Scientist: How does a nanobody grip a site where alanines, prolines and a methionine lie among charged side chains, spread across a helix and its neighbouring loops? The target is a phage tail assembly chaperone from Delftia.

Its sequence is: MLSNSGAWTLNEAAAWATVRADRDRRIAACDWRVTRAQEEGRRLEPEWMAYRQALRDITDQPDPLTIVWPTPPA

The starting nanobody, numbered sequentially rather than by an antibody scheme, is: QWQLVESGGGLVQAGGSLRLSCTASGFTVSRYWTGWYRQTAGNEREWVAFITPKGDEVYADSVKGRFTISRDNAKNTVYLQMNSLKPEDTAVYYCAALSVTHGLKFHWGQGTPVTVSS

Predicted starting complex, target first:
Amino acid sequence: MLSNSGAWTLNEAAAWATVRADRDRRIAACDWRVTRAQEEGRRLEPEWMAYRQALRDITDQPDPLTIVWPTPPA
Amino acid sequence: QWQLVESGGGLVQAGGSLRLSCTASGFTVSRYWTGWYRQTAGNEREWVAFITPKGDEVYADSVKGRFTISRDNAKNTVYLQMNSLKPEDTAVYYCAALSVTHGLKFHWGQGTPVTVSS
């Protein structure tokens, strides 16, 4: 049970754990693009960097039950 | 409604410097990845540098160490300081803002030409 500032409950903590697991799966799904860029000697494209950063920042949103997920580039 | 207006382009000798500016209207630059692409005749547009909402800077390998991106939130403006310019930096430079939250969207300026003479 985590409480700092009084914002978190056990049910909220479980919801955030689900969000973090989904975020990690989404990041993993595009890891190959980072490896490919490295093998080709180039930087990852800014749209993919922005997408992955939005995923890493997903817990900056206030409510784990109403997460707005970023859309991966085509 | 959304506009990006670039300025600061011109002719400069190799080894010289230029500072590009990009002023936005209709949106707040600090909410988006905002930065620069460039394009030479007959080639695809290539990204140059971006600044993130949190202020992190990312650079293409070809410009790293020579170019610096920055942002002035009060002026809603992004800058590209270009030092140690080479003839291969010759291009039209485009300001861009991008968002990934509701589909991938790019917003582009009209471009400012930069010519680096040898």
């Amino acid at each position: 049970m985590l409480s700092n500032s009084g914002a978190w409950t056990l049910n909220e903590a479980a919801a955030w754990a689900t969000v973090r697991a989904d975020r990690d799966r989404r990041i993993a799904a595009c890891d190959w693009r980072v490896t490919r860029a490295q093998e080709e000697g180039r930087r990852l494209e800014p749209e993919w960097m922005a997408y992955r950063q939005a995923l890493r920042d997903i817990t900056d949103q206030p409510d784990p039950l109403t997460i707005v997920w970023p859309t991966p580039p085509a | 409604q959304w506009q990006l207006v670039e300025s600061g382009g011109g002719l400069v000798q190799a080894g010289g410097s230029l500072r590009l500016s990009c002023t936005a209207s209709g949106f707040t630059v600090s909410r988006y990845w905002t930065g620069w692409y460039r394009q030479t005749a007959g080639n695809e547009r290539e990204w140059v540098a971006f600044i993130t909402p949190k202020g992190d800077e990312v650079y293409a390998d070809s410009v790293k160490g020579r170019f610096t991106i920055s942002r002035d939130n009060a002026k809603n403006t992004v800058y590209l300081q270009m030092n140690s310019l080479k003839p291969e930096d010759t291009a039209v430079y485009y300001c861009a803002a991008l968002s990934v939250t509701h589909g991938l969207k790019f917003h582009w300026g009209q471009g400012t030409p930069v010519t680096v003479s040898s």

Colleague: It has to cover nonpolar surface while accommodating the polar groups. All structures and outcomes here are computed, with no experiment behind them.

Scientist: In the binder's CDR3, T101 only grazes target V68 and P70. Is T101->F harmful or helpful?

Colleague: Very helpful, by prediction, so this mutant becomes the parent sequence. The ring rests against target A54, V68, W69 and P70, probably filling a nonpolar patch that threonine leaves open.

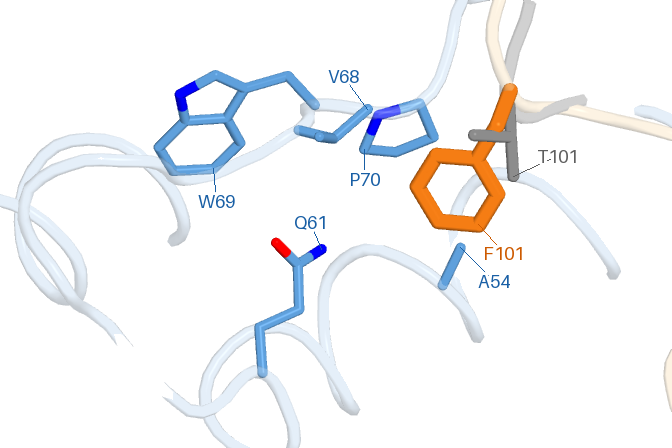
T101->F beside target A54, V68, W69 and P70, with the old side chain gray, the new one orange and target residues blue. Throughout, dashed lines are the polar contacts of just the one model drawn; the text follows the consensus of the predictions, so the two can differ.

Scientist: Binder V58 touches target M49, while Y59 and G103 make backbone hydrogen bonds to target R43 and T71. Do V58->D, Y59->A and G103->E hold the target more firmly?

Colleague: No, far less firmly in the model. No reliable pose emerges. Charge beside methionine or crowding at the glycine could be responsible.

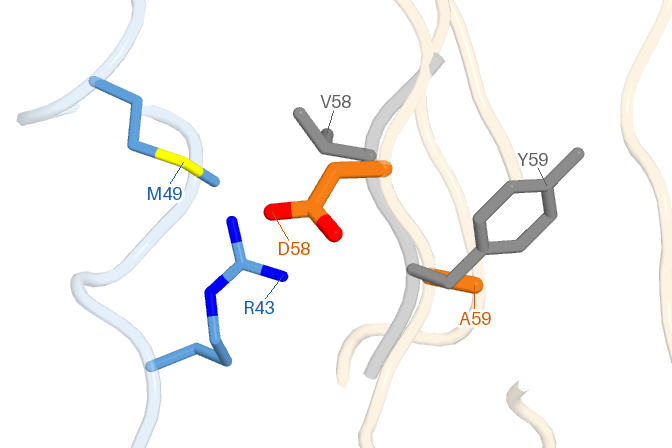
V58->D and Y59->A laid onto the parent sequence's pose, near target R43 and M49.

Scientist: Binder K54 pairs with target D57, V58 meets M49, and L98 meets E47 and A50. Should the combination K54->R, V58->W and L98->R be avoided?

Colleague: Yes, predicted binding drops sharply. The binder has no convincing placement, perhaps because of the added bulk, but no single mutation can be blamed.

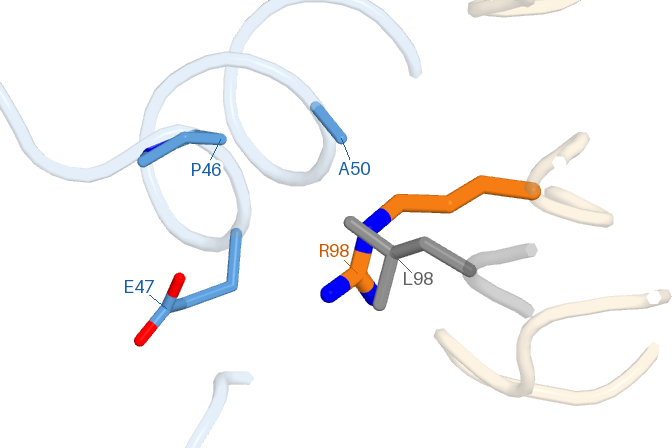
L98->R near target P46, E47 and A50.

Scientist: H102 in CDR3 brushes target V68 and T71. Verdict on H102->Y?

Colleague: Neutral, as computed, so the parent sequence stays. Tyrosine sits more fully against V68, apparently adding little.

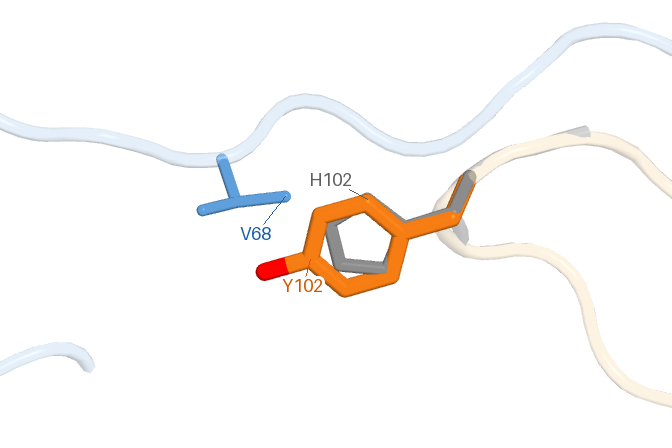
H102->Y beside target V68.

Scientist: Would L98->A, in CDR3 against target E47 and A50, tighten or loosen the grip?

Colleague: Loosen it greatly, the prediction says, leaving no trustworthy pose. Leucine probably supports the loop against the target helix, across a gap too wide for alanine.

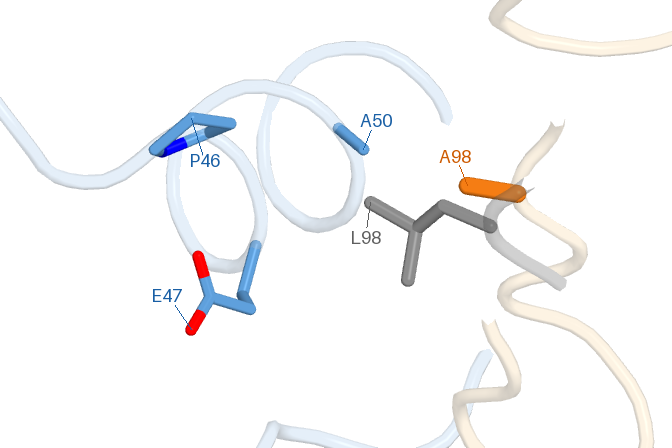
L98->A near target P46, E47 and A50.

Scientist: Binder H102 skims target V68 and T71, L104 touches E47, T71 and P73, and K105 has no steady partner. Do H102->Y, L104->F and K105->R harm or help?

Colleague: They help the modelled complex, and all enter the parent sequence. Y102 meets target V68, F104 adds target P72, and R105 stays free. Binder W33 and Y37 gain target P46, and Y37 hydrogen-bonds to E47, although binder L98 loses A50. Aromatic rings suit prolines, but F104's share isn't isolated.

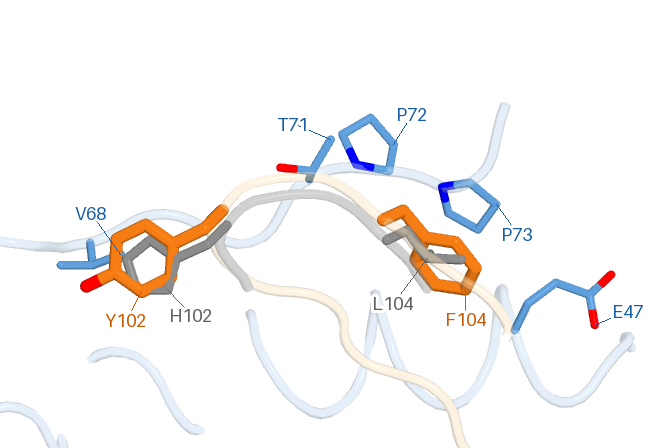
L104->F and H102->Y with target E47, V68, T71, P72 and P73.

Scientist: Binder F101 covers the target's A54 patch, F104 its E47 and T71 to P73, and F106 its E47. Do F101->M, F104->Q and F106->K give a firmer hold?

Colleague: No, a weaker one is expected. Q104 hydrogen-bonds to the target's T71 backbone and K106 forms a salt bridge with E47, but M101 loses A54. The polar gains seemingly don't repay the lost aromatic packing.

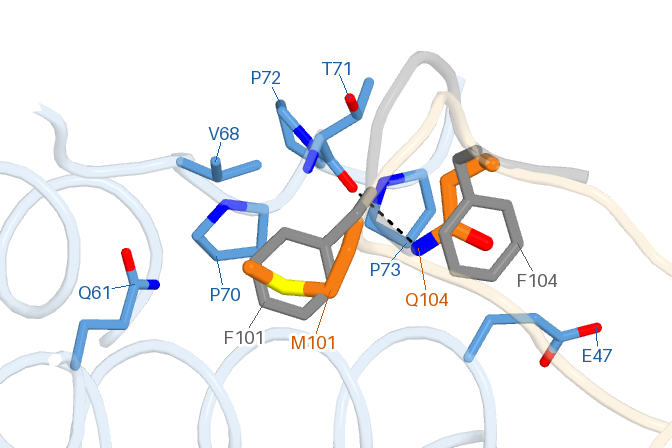
F101->M and F104->Q with target E47, V68 and P70 to P73.

Scientist: Binder W33 lies along the target helix, V100 touches target A50 and P70, V100 and G103 hydrogen-bond to T71, and F104 covers P72 and P73. Should W33->Y, V100->T, G103->V and F104->P together be avoided?

Colleague: Yes, computed binding falls steeply, with no dependable pose. Valine and proline may distort the backbone that pairs with T71.

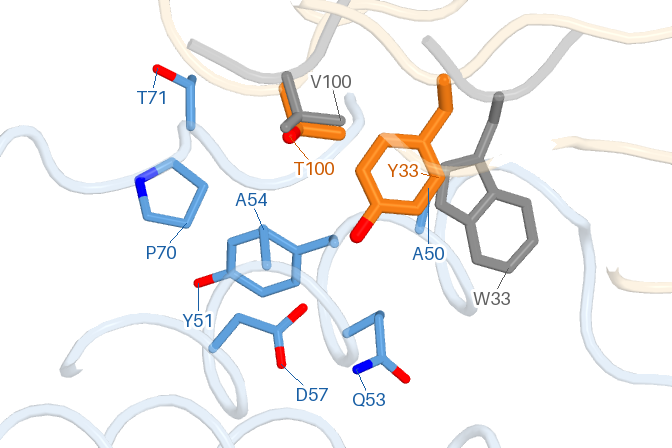
V100->T and W33->Y near target A50, Q53, P70 and T71.

Scientist: Verdict on F101->G, removing the ring that meets target A54, V68, W69 and P70?

Colleague: Strongly detrimental in the prediction. Glycine merely skims target W69, P70 and T71, and binder V100 loses P70. The ring looks like an anchor, and glycine may also slacken the loop.

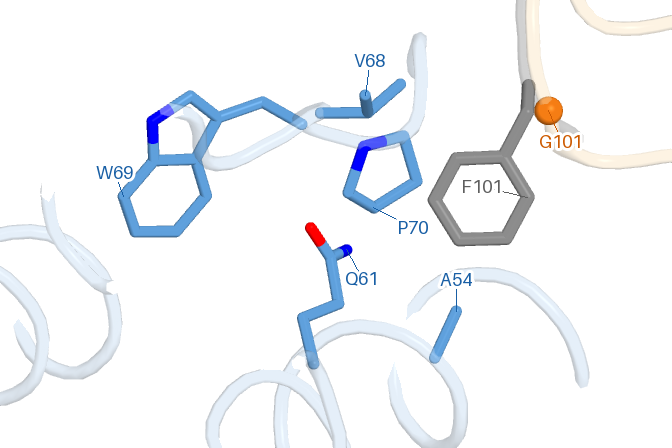
F101->G beside target A54, V68, W69 and P70.

Scientist: V58 in CDR2 leans on target M49. Would V58->Y tighten or loosen the grip?

Colleague: Likely neither, the model suggests, and it isn't kept. Tyrosine retains M49 and adds target R43, but binder Y59 loses its hydrogen bond to R43, perhaps an even trade.

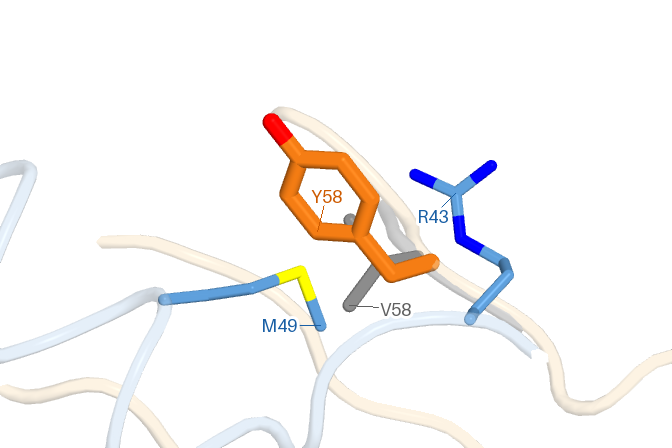
V58->Y beside target R43 and M49.

Scientist: Binder V58 meets target M49, F101 the A54 patch, and F104 E47 and T71 to P73. Are V58->I, F101->T and F104->V harmful or helpful?

Colleague: Harmful, as modelled. I58 keeps M49, but T101 hardly reaches the target, V104 loses E47 and P72, and binder Y37 disengages. The smaller CDR3 side chains probably cover too little.

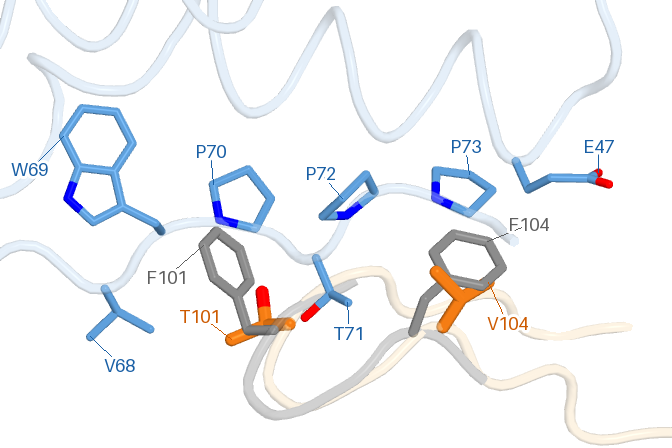
F104->V and F101->T with target E47 and V68 to P73.

Scientist: The binder's backbone bonds to target R43 at Y59 and to T71 at V100 and G103, while Y102 touches V68. Do Y59->F, V100->D, Y102->F and G103->L secure the target more firmly?

Colleague: No, much less firmly by prediction, and the placement is uncertain. Burying aspartate is probably costly, as may be replacing the glycine.

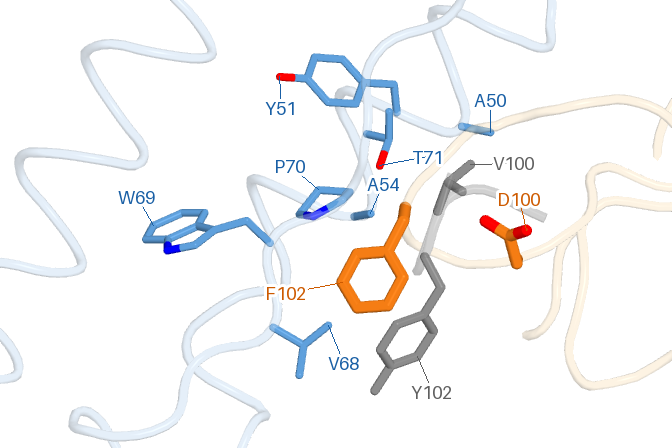
V100->D and Y102->F laid onto the parent sequence's pose, near target A50, V68, P70 and T71.

Scientist: Binder F50 rests on target P46, and Y59 and G103 bond to R43 and T71. Should I avoid combining F50->G, Y59->D and G103->Y?

Colleague: Yes, expected binding is far weaker, without a credible pose. Uncovering P46 or crowding T71 could each explain it.

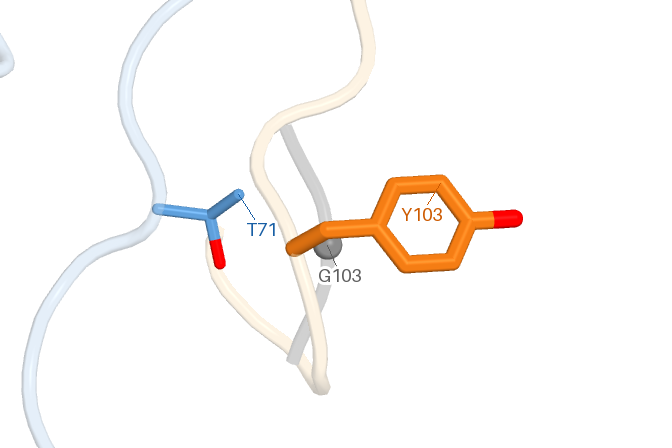
G103->Y laid onto the parent sequence's pose, beside target T71.

Scientist: Binder K54 contacts target D57, V58 M49, V100 A50 and P70, and F104 the terminal prolines. Verdict on K54->H, V58->W, V100->Y and F104->N?

Colleague: Severely detrimental, as computed. No clear pose forms. Tyrosine may overfill valine's space, while asparagine offers the prolines little nonpolar surface.

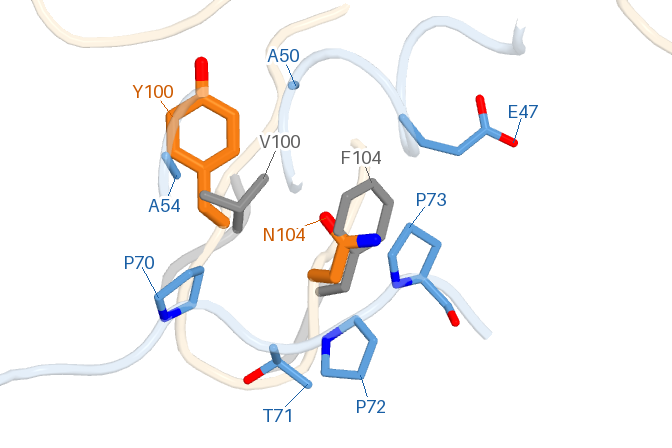
V100->Y and F104->N near target E47, A50 and P70 to P73.

Scientist: With binder F101 on the target's A54 patch, G103 bonded to T71 and F106 against E47, would F101->L, G103->I and F106->Y tighten or loosen things?

Colleague: Loosen them greatly, in the model. L101 keeps only target P70 and I103 loses the T71 bond. New hydrogen bonds from binder Y106 to E47 and Y102 to T71 apparently can't compensate.

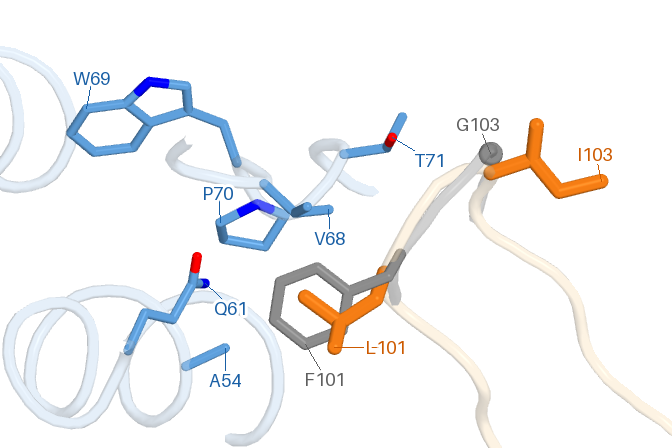
F101->L and G103->I with target A54 and V68 to T71.

Scientist: Binder V29 and S99 lack steady contacts, K54 pairs with target D57, and F106 touches E47. Are V29->A, K54->R, S99->Q and F106->I harmful or helpful?

Colleague: Helpful, by prediction, and this mutant becomes the parent sequence. R54 keeps the salt bridge, I106 keeps E47, and A29 and Q99 remain unengaged. Binder W33, Y37 and L98 actually lose some packing, so the contacts don't explain the gain.

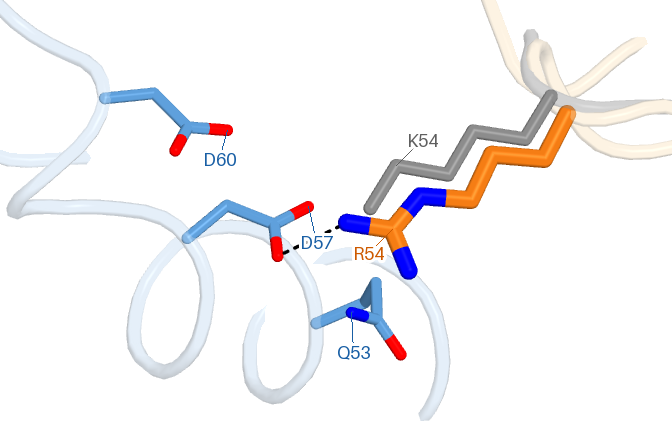
K54->R near target Q53, D57 and D60.

Scientist: Binder Y102 lies against target V68. Does Y102->H bind more firmly than the parent sequence?

Colleague: No, about as firmly in the model, so tyrosine stays. Histidine only grazes target V68 and T71, again suggesting that this packing matters little.

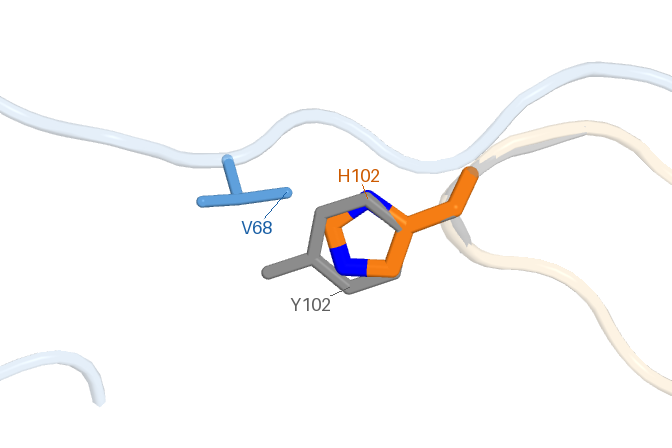
Y102->H beside target V68.

Scientist: Binder T28 and E57 have no steady partners, V58 touches target M49, and I106 E47. Should T28->I, E57->T, V58->Y and I106->T be avoided?

Colleague: Not necessarily; the set is predicted neutral, though it isn't kept. Y58 retains M49, while T106 scarcely reaches E47. Binder W33 and L98 regain target Q53 and E47 as binder W47 loses M49, possibly balancing out.

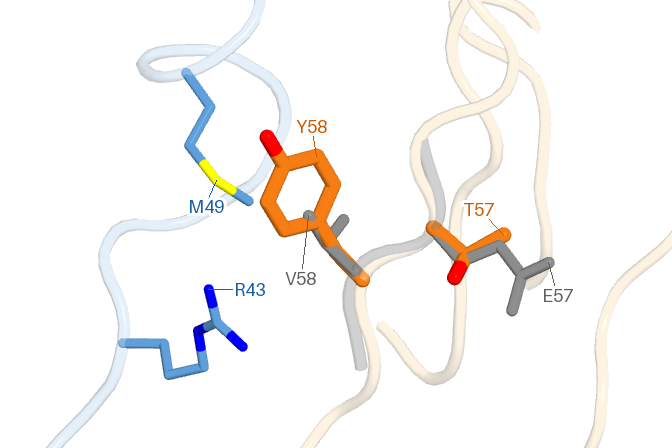
V58->Y and E57->T near target R43 and M49.

Scientist: Which design comes out best overall?

Colleague: The one carrying V29->A, K54->R, S99->Q, T101->F, H102->Y, L104->F, K105->R and F106->I, whose predicted interface is confident and far better than the start's.

Its sequence is: QWQLVESGGGLVQAGGSLRLSCTASGFTASRYWTGWYRQTAGNEREWVAFITPRGDEVYADSVKGRFTISRDNAKNTVYLQMNSLKPEDTAVYYCAALQVFYGFRIHWGQGTPVTVSS

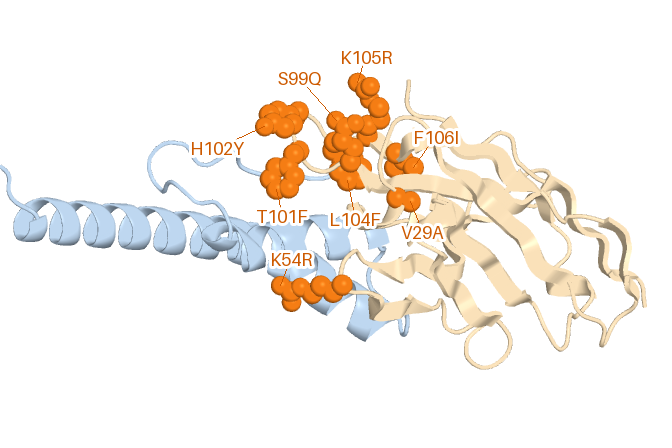
The final complex, with the target pale blue, the binder pale orange and side chains that differ from the start as orange spheres.

Scientist: So what does this target want from a binder?

Colleague: The predictions favor a nonpolar CDR3 whose backbone bonds to target T71. The clearest needs are an aromatic ring at binder position 101 and leucine's reach at 98. Valine at 100, glycine at 103 and phenylalanine at 104 also look preferred, though that evidence comes from combined mutations. Binder W33, W47, F50 and V58 cover the target around P46 and M49, while binder Y37 bonds to target E47 and a positive charge at 54 meets target D57. Binder positions 58, 102 and 106 tolerate some variety. The predictions argue against shrinking 98 or 101, enlarging 103, or trading the nonpolar side chains at 100 and 104 for polar ones.